A tyrosine lies on a strand in the middle of this binding site, offering both a flat ring to pack against and a hydroxyl for hydrogen bonding. It belongs to the target, a MULE transposase domain-containing protein from Strongyloidea, and the sequence used here may be just one domain of that protein. None of the binders described has been made or assayed, so all structures and outcomes are computed.

Target sequence: MRVEANEASDGIQFYKPAQDSSGDGFTLVIINPTQKEWLRRYGRRALCMDDTFNLTSYSLRLATIVVADEWDRALPAAYLLSYRMTEVEIGILFEQVKKNLPSFHTDYIMTDDTNTFWNGFGRVFPTSWTKKLLCLWHAQRAMKQKASSKLNNVRV

Starting binder, a minibinder of 68 residues: MSLEELSNKMNDLAQAVFDKGDDKALEELKKALEQYKEEYGDVTYDRDGTSLYIIAKALLRVVEKEKQ

The tyrosine is the target's Tyr79, and the binder's third helix lies across it, reaching toward the target's Asp50 at one end and Tyr15 at the other. The binder's first helix faces the target loops that carry Phe26, Ser57 and Tyr58. Each trial mutates the working design, meaning the best binder so far, and is compared with it.

## Trial 1: D19E

Carrying D19E, the complex with the target is predicted to be more stable than with the starting binder. Asp19, on the binder's first helix, only grazes the target loop from Ser57 to Ser59. Glu19 forms hydrogen bonds with the target's Tyr83 and the backbone of its Leu60, and the binder shifts so that its Leu59 also packs against that leucine. Glutamate has the same charge as aspartate with an extra methylene, so the gain probably comes from reach. D19E enters the working design.

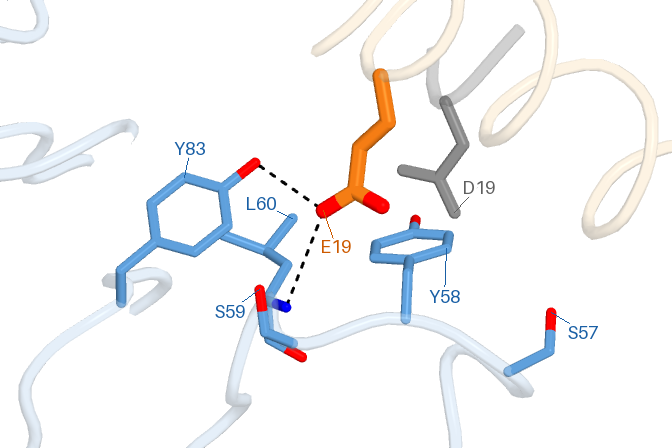
D19E, with the old side chain in gray, the new one in orange, and target residues including Tyr58, Leu60 and Tyr83 in blue. Each close-up shows one of several predicted models, with close polar atoms joined by dashes; the text counts only contacts that most of the models share.

## Trial 2: K37E

The next mutation is K37E, and predicted binding holds steady. Lys37, on the binder's second helix, rests against the target's Glu7, whereas Glu37 just brushes the target's Ala5. Elsewhere, the binder's Gln15 and Glu19 gain hydrogen bonds to the target's Ser57 and Ser59, respectively, without net benefit. Tolerance of a charge reversal suggests that position 37 is peripheral. Lys37 stays.

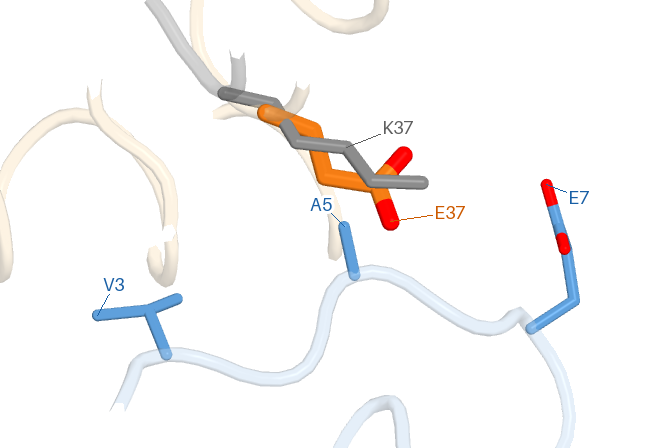
K37E beside the target's Val3, Ala5 and Glu7.

## Trial 3: R47Y

R47Y in the binder is expected to give tighter binding than the working design. Arg47, on the third helix, makes a salt bridge with the target's Asp50 in the starting complex, but by now it only packs against the target's Ala74 and Pro76. Tyr47 keeps that packing, extends it to the target's Val66 and Leu75, and hydrogen-bonds to Asp50. A ring tipped with a hydroxyl seems well suited to a nonpolar patch with a carboxylate at its edge.

The binder also moves, bringing its Val43 onto the target's Thr34 and Trp38 and its Ile54 onto Gln35, while giving up the contacts with the target's Leu60. R47Y joins D19E in the working design.

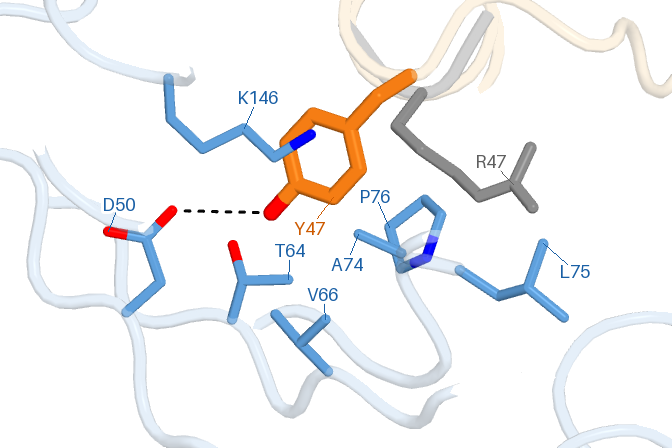
R47Y among target residues including Asp50, Val66, Ala74, Leu75 and Pro76.

## Trial 4: E66K

The E66K mutant looks like a wash in the predictions. Glu66, near the end of the binder's third helix, packs against the target's Tyr15 and hydrogen-bonds to it, while Lys66 scarcely reaches the ring. Either that bond is worth little, or a new contact between the binder's Leu52 and the target's Leu55 makes up for it. Glu66 is retained.

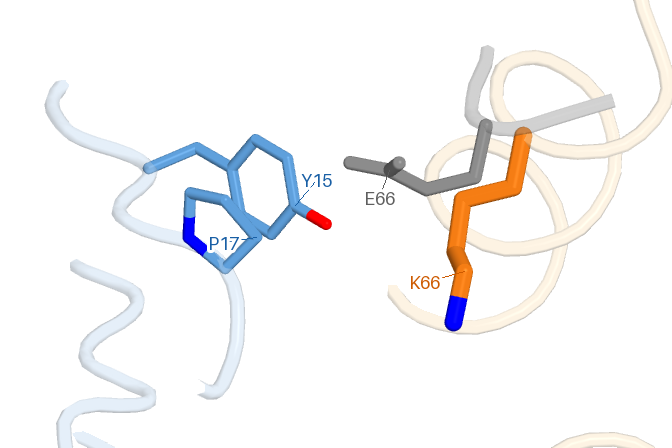
E66K near the target's Tyr15 and Pro17.

## Trial 5: E4Q and E19A

With E4Q and E19A together, the modelled complex appears less stable than that of the working design. Binder position 4 has no lasting contact with the target as either residue. Glu19, which at this stage packs against the target's Tyr58, gives way to an alanine that touches Thr56 instead. The binder shifts, and its Phe18 leaves the target's Phe26. Shortening residue 19 is the likelier cause, although the paired mutations cannot be separated. Neither is kept.

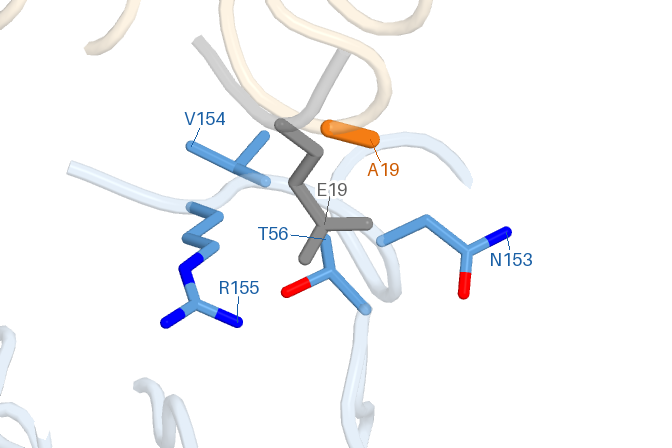
E19A near the target's Thr56, Asn153, Val154 and Arg155, with the old binder superimposed on the new pose.

## Trial 6: F18A

For F18A, predicted binding worsens sharply. Phe18, on the binder's first helix, packs against the target's Phe26. Ala18 still touches that ring, but the binder changes position and its Val43 loses the target's Thr34 and Trp38. A methyl group offers far less surface than a phenyl ring, so the larger side chain may help hold the whole binder in place. Phe18 stays.

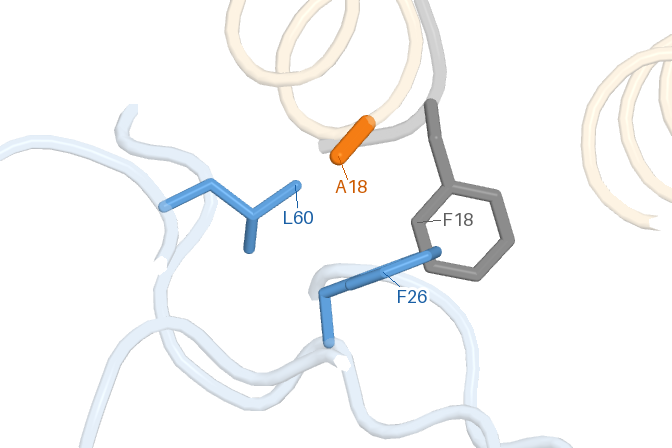
F18A beside the target's Phe26 and Leu60, with the old binder superimposed on the new pose.

## Trial 7: S51W

S51W in the binder is predicted to make a much poorer partner for the target. Ser51, on the third helix, packs against the target's Tyr79 and hydrogen-bonds to it. Trp51 loses the bond but spreads over the target's Phe53, Leu55 and Tyr79. The binder is displaced: its Lys57 finds the backbone of the target's Ser9, but its Tyr47 loses the bond to Asp50 and its Val43 leaves Thr34 and Trp38. The indole is probably too bulky for this central position, gaining local packing at the expense of the wider fit. The mutation is dropped.

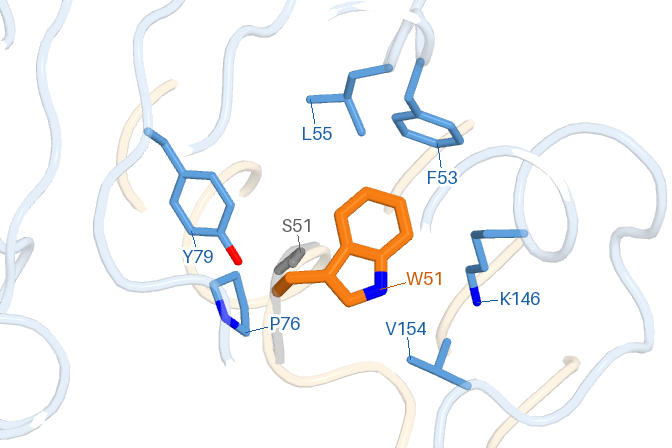
S51W among target residues including Phe53, Leu55 and Tyr79.

## Trial 8: Y47W

The Y47W mutant looks like a step backward in computed binding. Trp47 still packs against the target's Val66 and Pro76, but lacks tyrosine's contacts with Ala74 and Leu75 and its hydrogen bond to Asp50. The binder's Val43 and Ile54 also lose contact with the target helix carrying Thr34, Gln35 and Trp38. Aromatic character alone seems insufficient, since the indole has a different shape and places its hydrogen bond donor differently. Tyr47 remains.

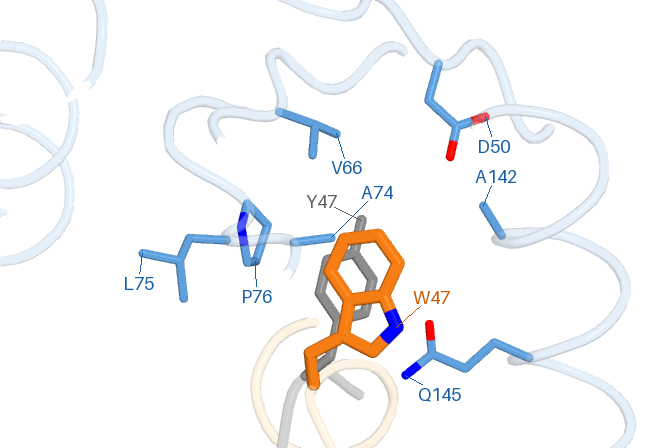
Y47W with target residues including Asp50, Val66, Ala74, Leu75 and Pro76.

## Trial 9: A16G

Carrying A16G, the complex is modelled as about as stable as that of the working design. Neither residue at this position on the binder's first helix makes a steady contact with the target. Glycine generally destabilizes helices, but no clear cost shows here. The binder's Ile54 slips off the target's Gln35, which suggests that this contact is dispensable. Ala16 is kept.

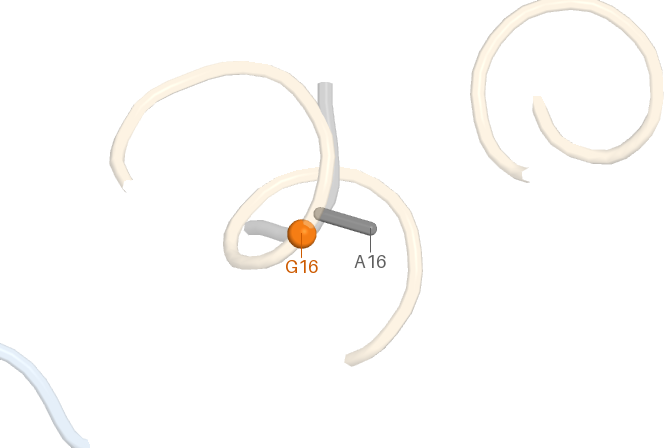
A16G, with no target residue near enough to be drawn.

## Trial 10: Y47L

Under Y47L, predicted binding falls steeply. Leu47 touches only the target's Pro76, giving up the packing on Val66, Ala74 and Leu75 as well as the bond to Asp50. A new hydrogen bond from the binder's Glu19 to the target's Ser59 does not compensate. Leucine is nonpolar, but it is apparently too short to cover the patch and has no polar group for the aspartate. The working design keeps Tyr47.

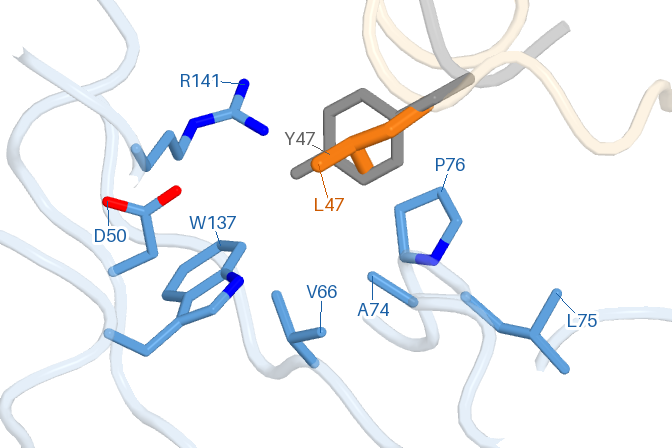
Y47L facing target residues including Asp50, Val66, Leu75 and Pro76.

## Trial 11: S51A

S51A in the binder is expected to bind on a par with the working design. Ala51 has no hydroxyl, yet it packs against the target's Phe53 and Tyr79 and hydrogen-bonds to Tyr79 through its own backbone. The binder's Leu59 also picks up the target's Tyr58. Set beside the tryptophan result, this suggests that a compact side chain matters more at position 51 than a hydroxyl does. Ser51 is left in place.

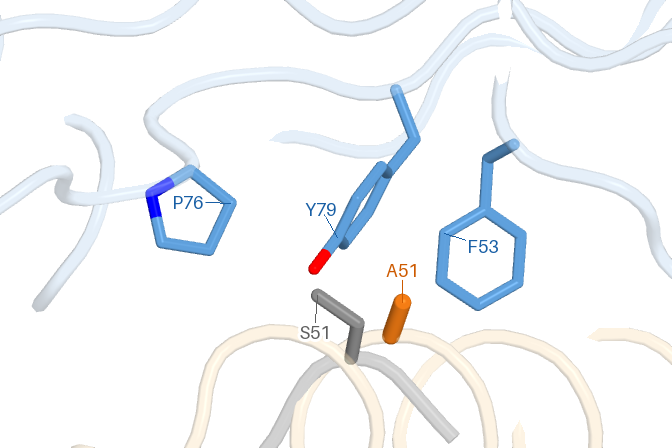
S51A beside the target's Phe53, Pro76 and Tyr79.

## Trial 12: E66S

The E66S mutant looks neither better nor worse in the predictions. The short Ser66 makes no steady contact with the target, so both the packing and the hydrogen bond to its Tyr15 disappear. Since lysine is tolerated too, this end of the binder's helix probably contributes little. Glu66 stays.

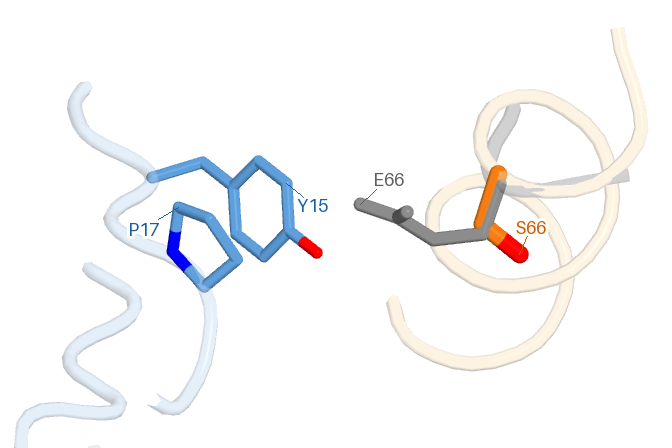
E66S near the target's Tyr15 and Pro17.

## Trial 13: F18L

Carrying F18L, the complex is predicted to be far less stable than that of the working design. Leu18 fails to maintain the packing that phenylalanine makes against the target's Phe26, and no other contact changes appreciably. Alanine and leucine both fare badly here, so the position seems to need the reach and flat face of an aromatic ring. Phe18 is retained.

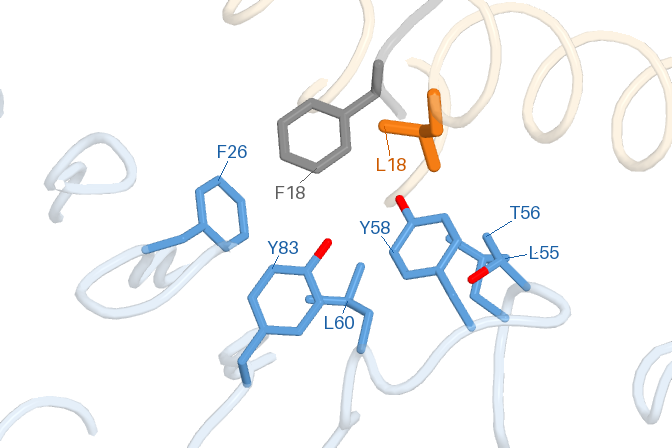
F18L among target residues including Phe26, Tyr58, Leu60 and Tyr83.

## Trial 14: E19K and Y47F

When E19K is combined with Y47F, computed binding worsens greatly. Lys19 leaves the target's Tyr58 and only skims Asn153. Phe47 keeps tyrosine's packing and adds the target's Trp137 and Arg141, but without a hydroxyl it cannot bond to Asp50. The binder shifts, and its Phe18 comes off the target's Phe26. The charge reversal, the missing hydroxyl or both could be responsible. Neither mutation is carried forward.

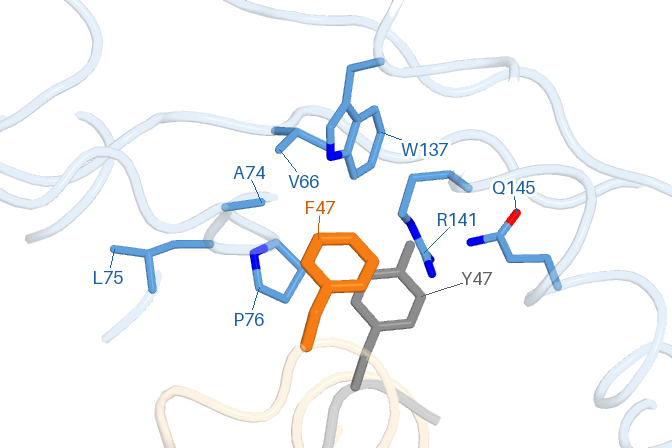
Y47F with target residues including Val66, Leu75, Pro76, Trp137 and Arg141.

## Trial 15: N11L and S51T

N11L and S51T in the binder together give a predicted improvement over the working design. Asn11, on the first helix, now only brushes the target's Leu55 and Thr56, whereas Leu11 packs against Leu55, a natural pairing of nonpolar side chains. Thr51 keeps serine's packing and hydrogen bond with the target's Tyr79 and adds a bond from its backbone, while remaining compact.

Elsewhere, the binder's Lys20 meets the target's Tyr58, and its Asp48 packs against the target's Lys150 and bonds to that residue's backbone. Neither mutation is tested alone, so the credit belongs to the pair. Both enter the working design.

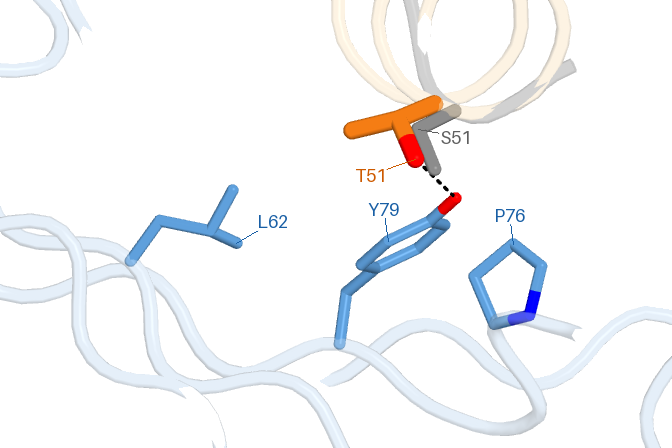
S51T beside the target's Leu62, Pro76 and Tyr79.

## Trial 16: E19Y

The E19Y mutant looks like a setback for predicted binding. In the current complex, Glu19 hydrogen-bonds to the target's Thr56 and Tyr83 and packs against Thr56 and Tyr58. Tyr19 keeps only the Tyr58 contact. The binder's Gln15 moves from Thr56 to Tyr58, its Lys20 loses Tyr58, and its Asp48 loses the bond to the target's Lys150. A long, flexible side chain ending in a carboxylate seems to suit these hydroxyl-rich loops better than a rigid ring. Glu19 stays.

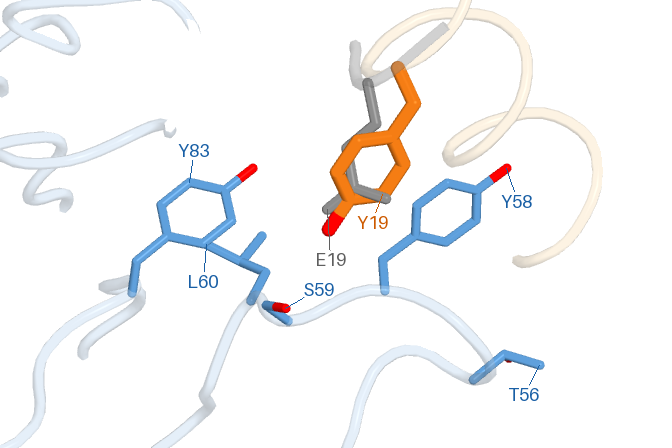
E19Y among target residues including Thr56, Tyr58 and Tyr83.

## Trial 17: E4Q and Y47L

Carrying E4Q and Y47L, the modelled complex appears less stable than that of the working design. Binder position 4 stays marginal, grazing the target's Lys150 as glutamate and Ser148 as glutamine. Leu47 again touches only the target's Pro76, losing Val66, Ala74, Ala147 and the bond to Asp50, and the binder's Thr51 loses its backbone bond to Tyr79. Because Y47L alone is harmful in trial 10, it is the probable cause here. Neither mutation is kept.

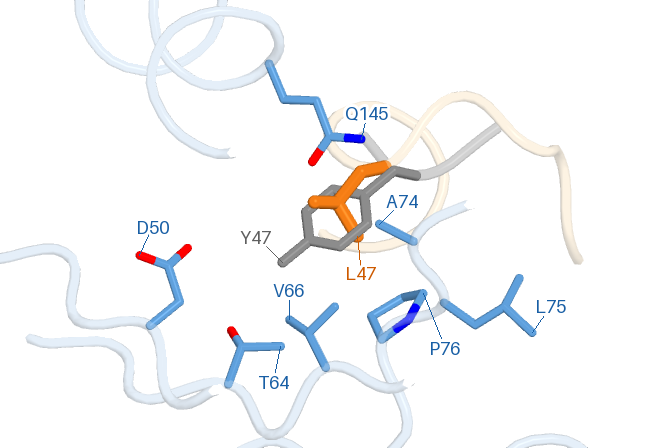
Y47L with target residues including Asp50, Val66, Ala74 and Pro76.

## What the target wants

The best design carries N11L, D19E, R47Y and S51T. It is predicted to bind far better than the starting binder, and its interface is modelled with confidence.

Final binder sequence: MSLEELSNKMLDLAQAVFEKGDDKALEELKKALEQYKEEYGDVTYDYDGTTLYIIAKALLRVVEKEKQ

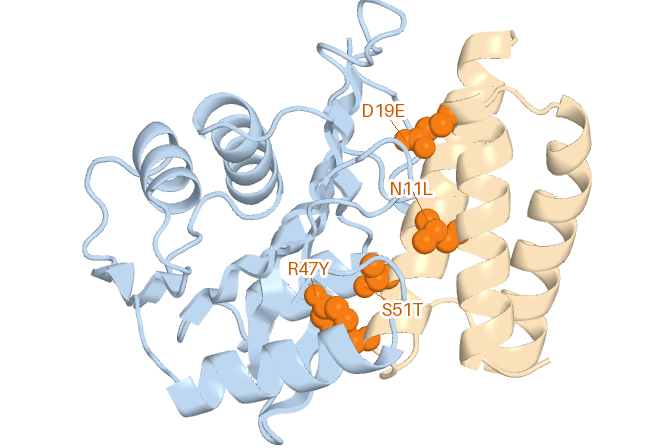
The final complex, with the target in pale blue, the binder in pale orange and the side chains that differ from the start as orange spheres.

On the binder's third helix, the predictions favor tyrosine at position 47, with its ring on the target's patch around Val66 and Pro76 and its hydroxyl at Asp50. Position 51 should be compact against the target's Tyr79: serine and alanine perform alike, and threonine features in the best design. The binder's Ile54, Ile55, Ala58 and Val62 continue the nonpolar face, and its Arg61 forms a salt bridge with the target's Asp10, although no trial tests these positions.

On the first helix, the predictions favor phenylalanine at position 18 against the target's Phe26, and glutamate at position 19, long enough to reach the target's Thr56 and Tyr83. Leucine at position 11, facing the target's Leu55, is favored in combination with Thr51. Binder positions 16, 37 and 66 tolerate the changes tried, without gain.

The predictions argue against shrinking the binder's Phe18, replacing its Tyr47 with leucine or tryptophan, putting tyrosine at position 19, or crowding position 51 with a large ring. Alanine or lysine at position 19 and phenylalanine at position 47 are also suspect, though each appears only alongside another mutation.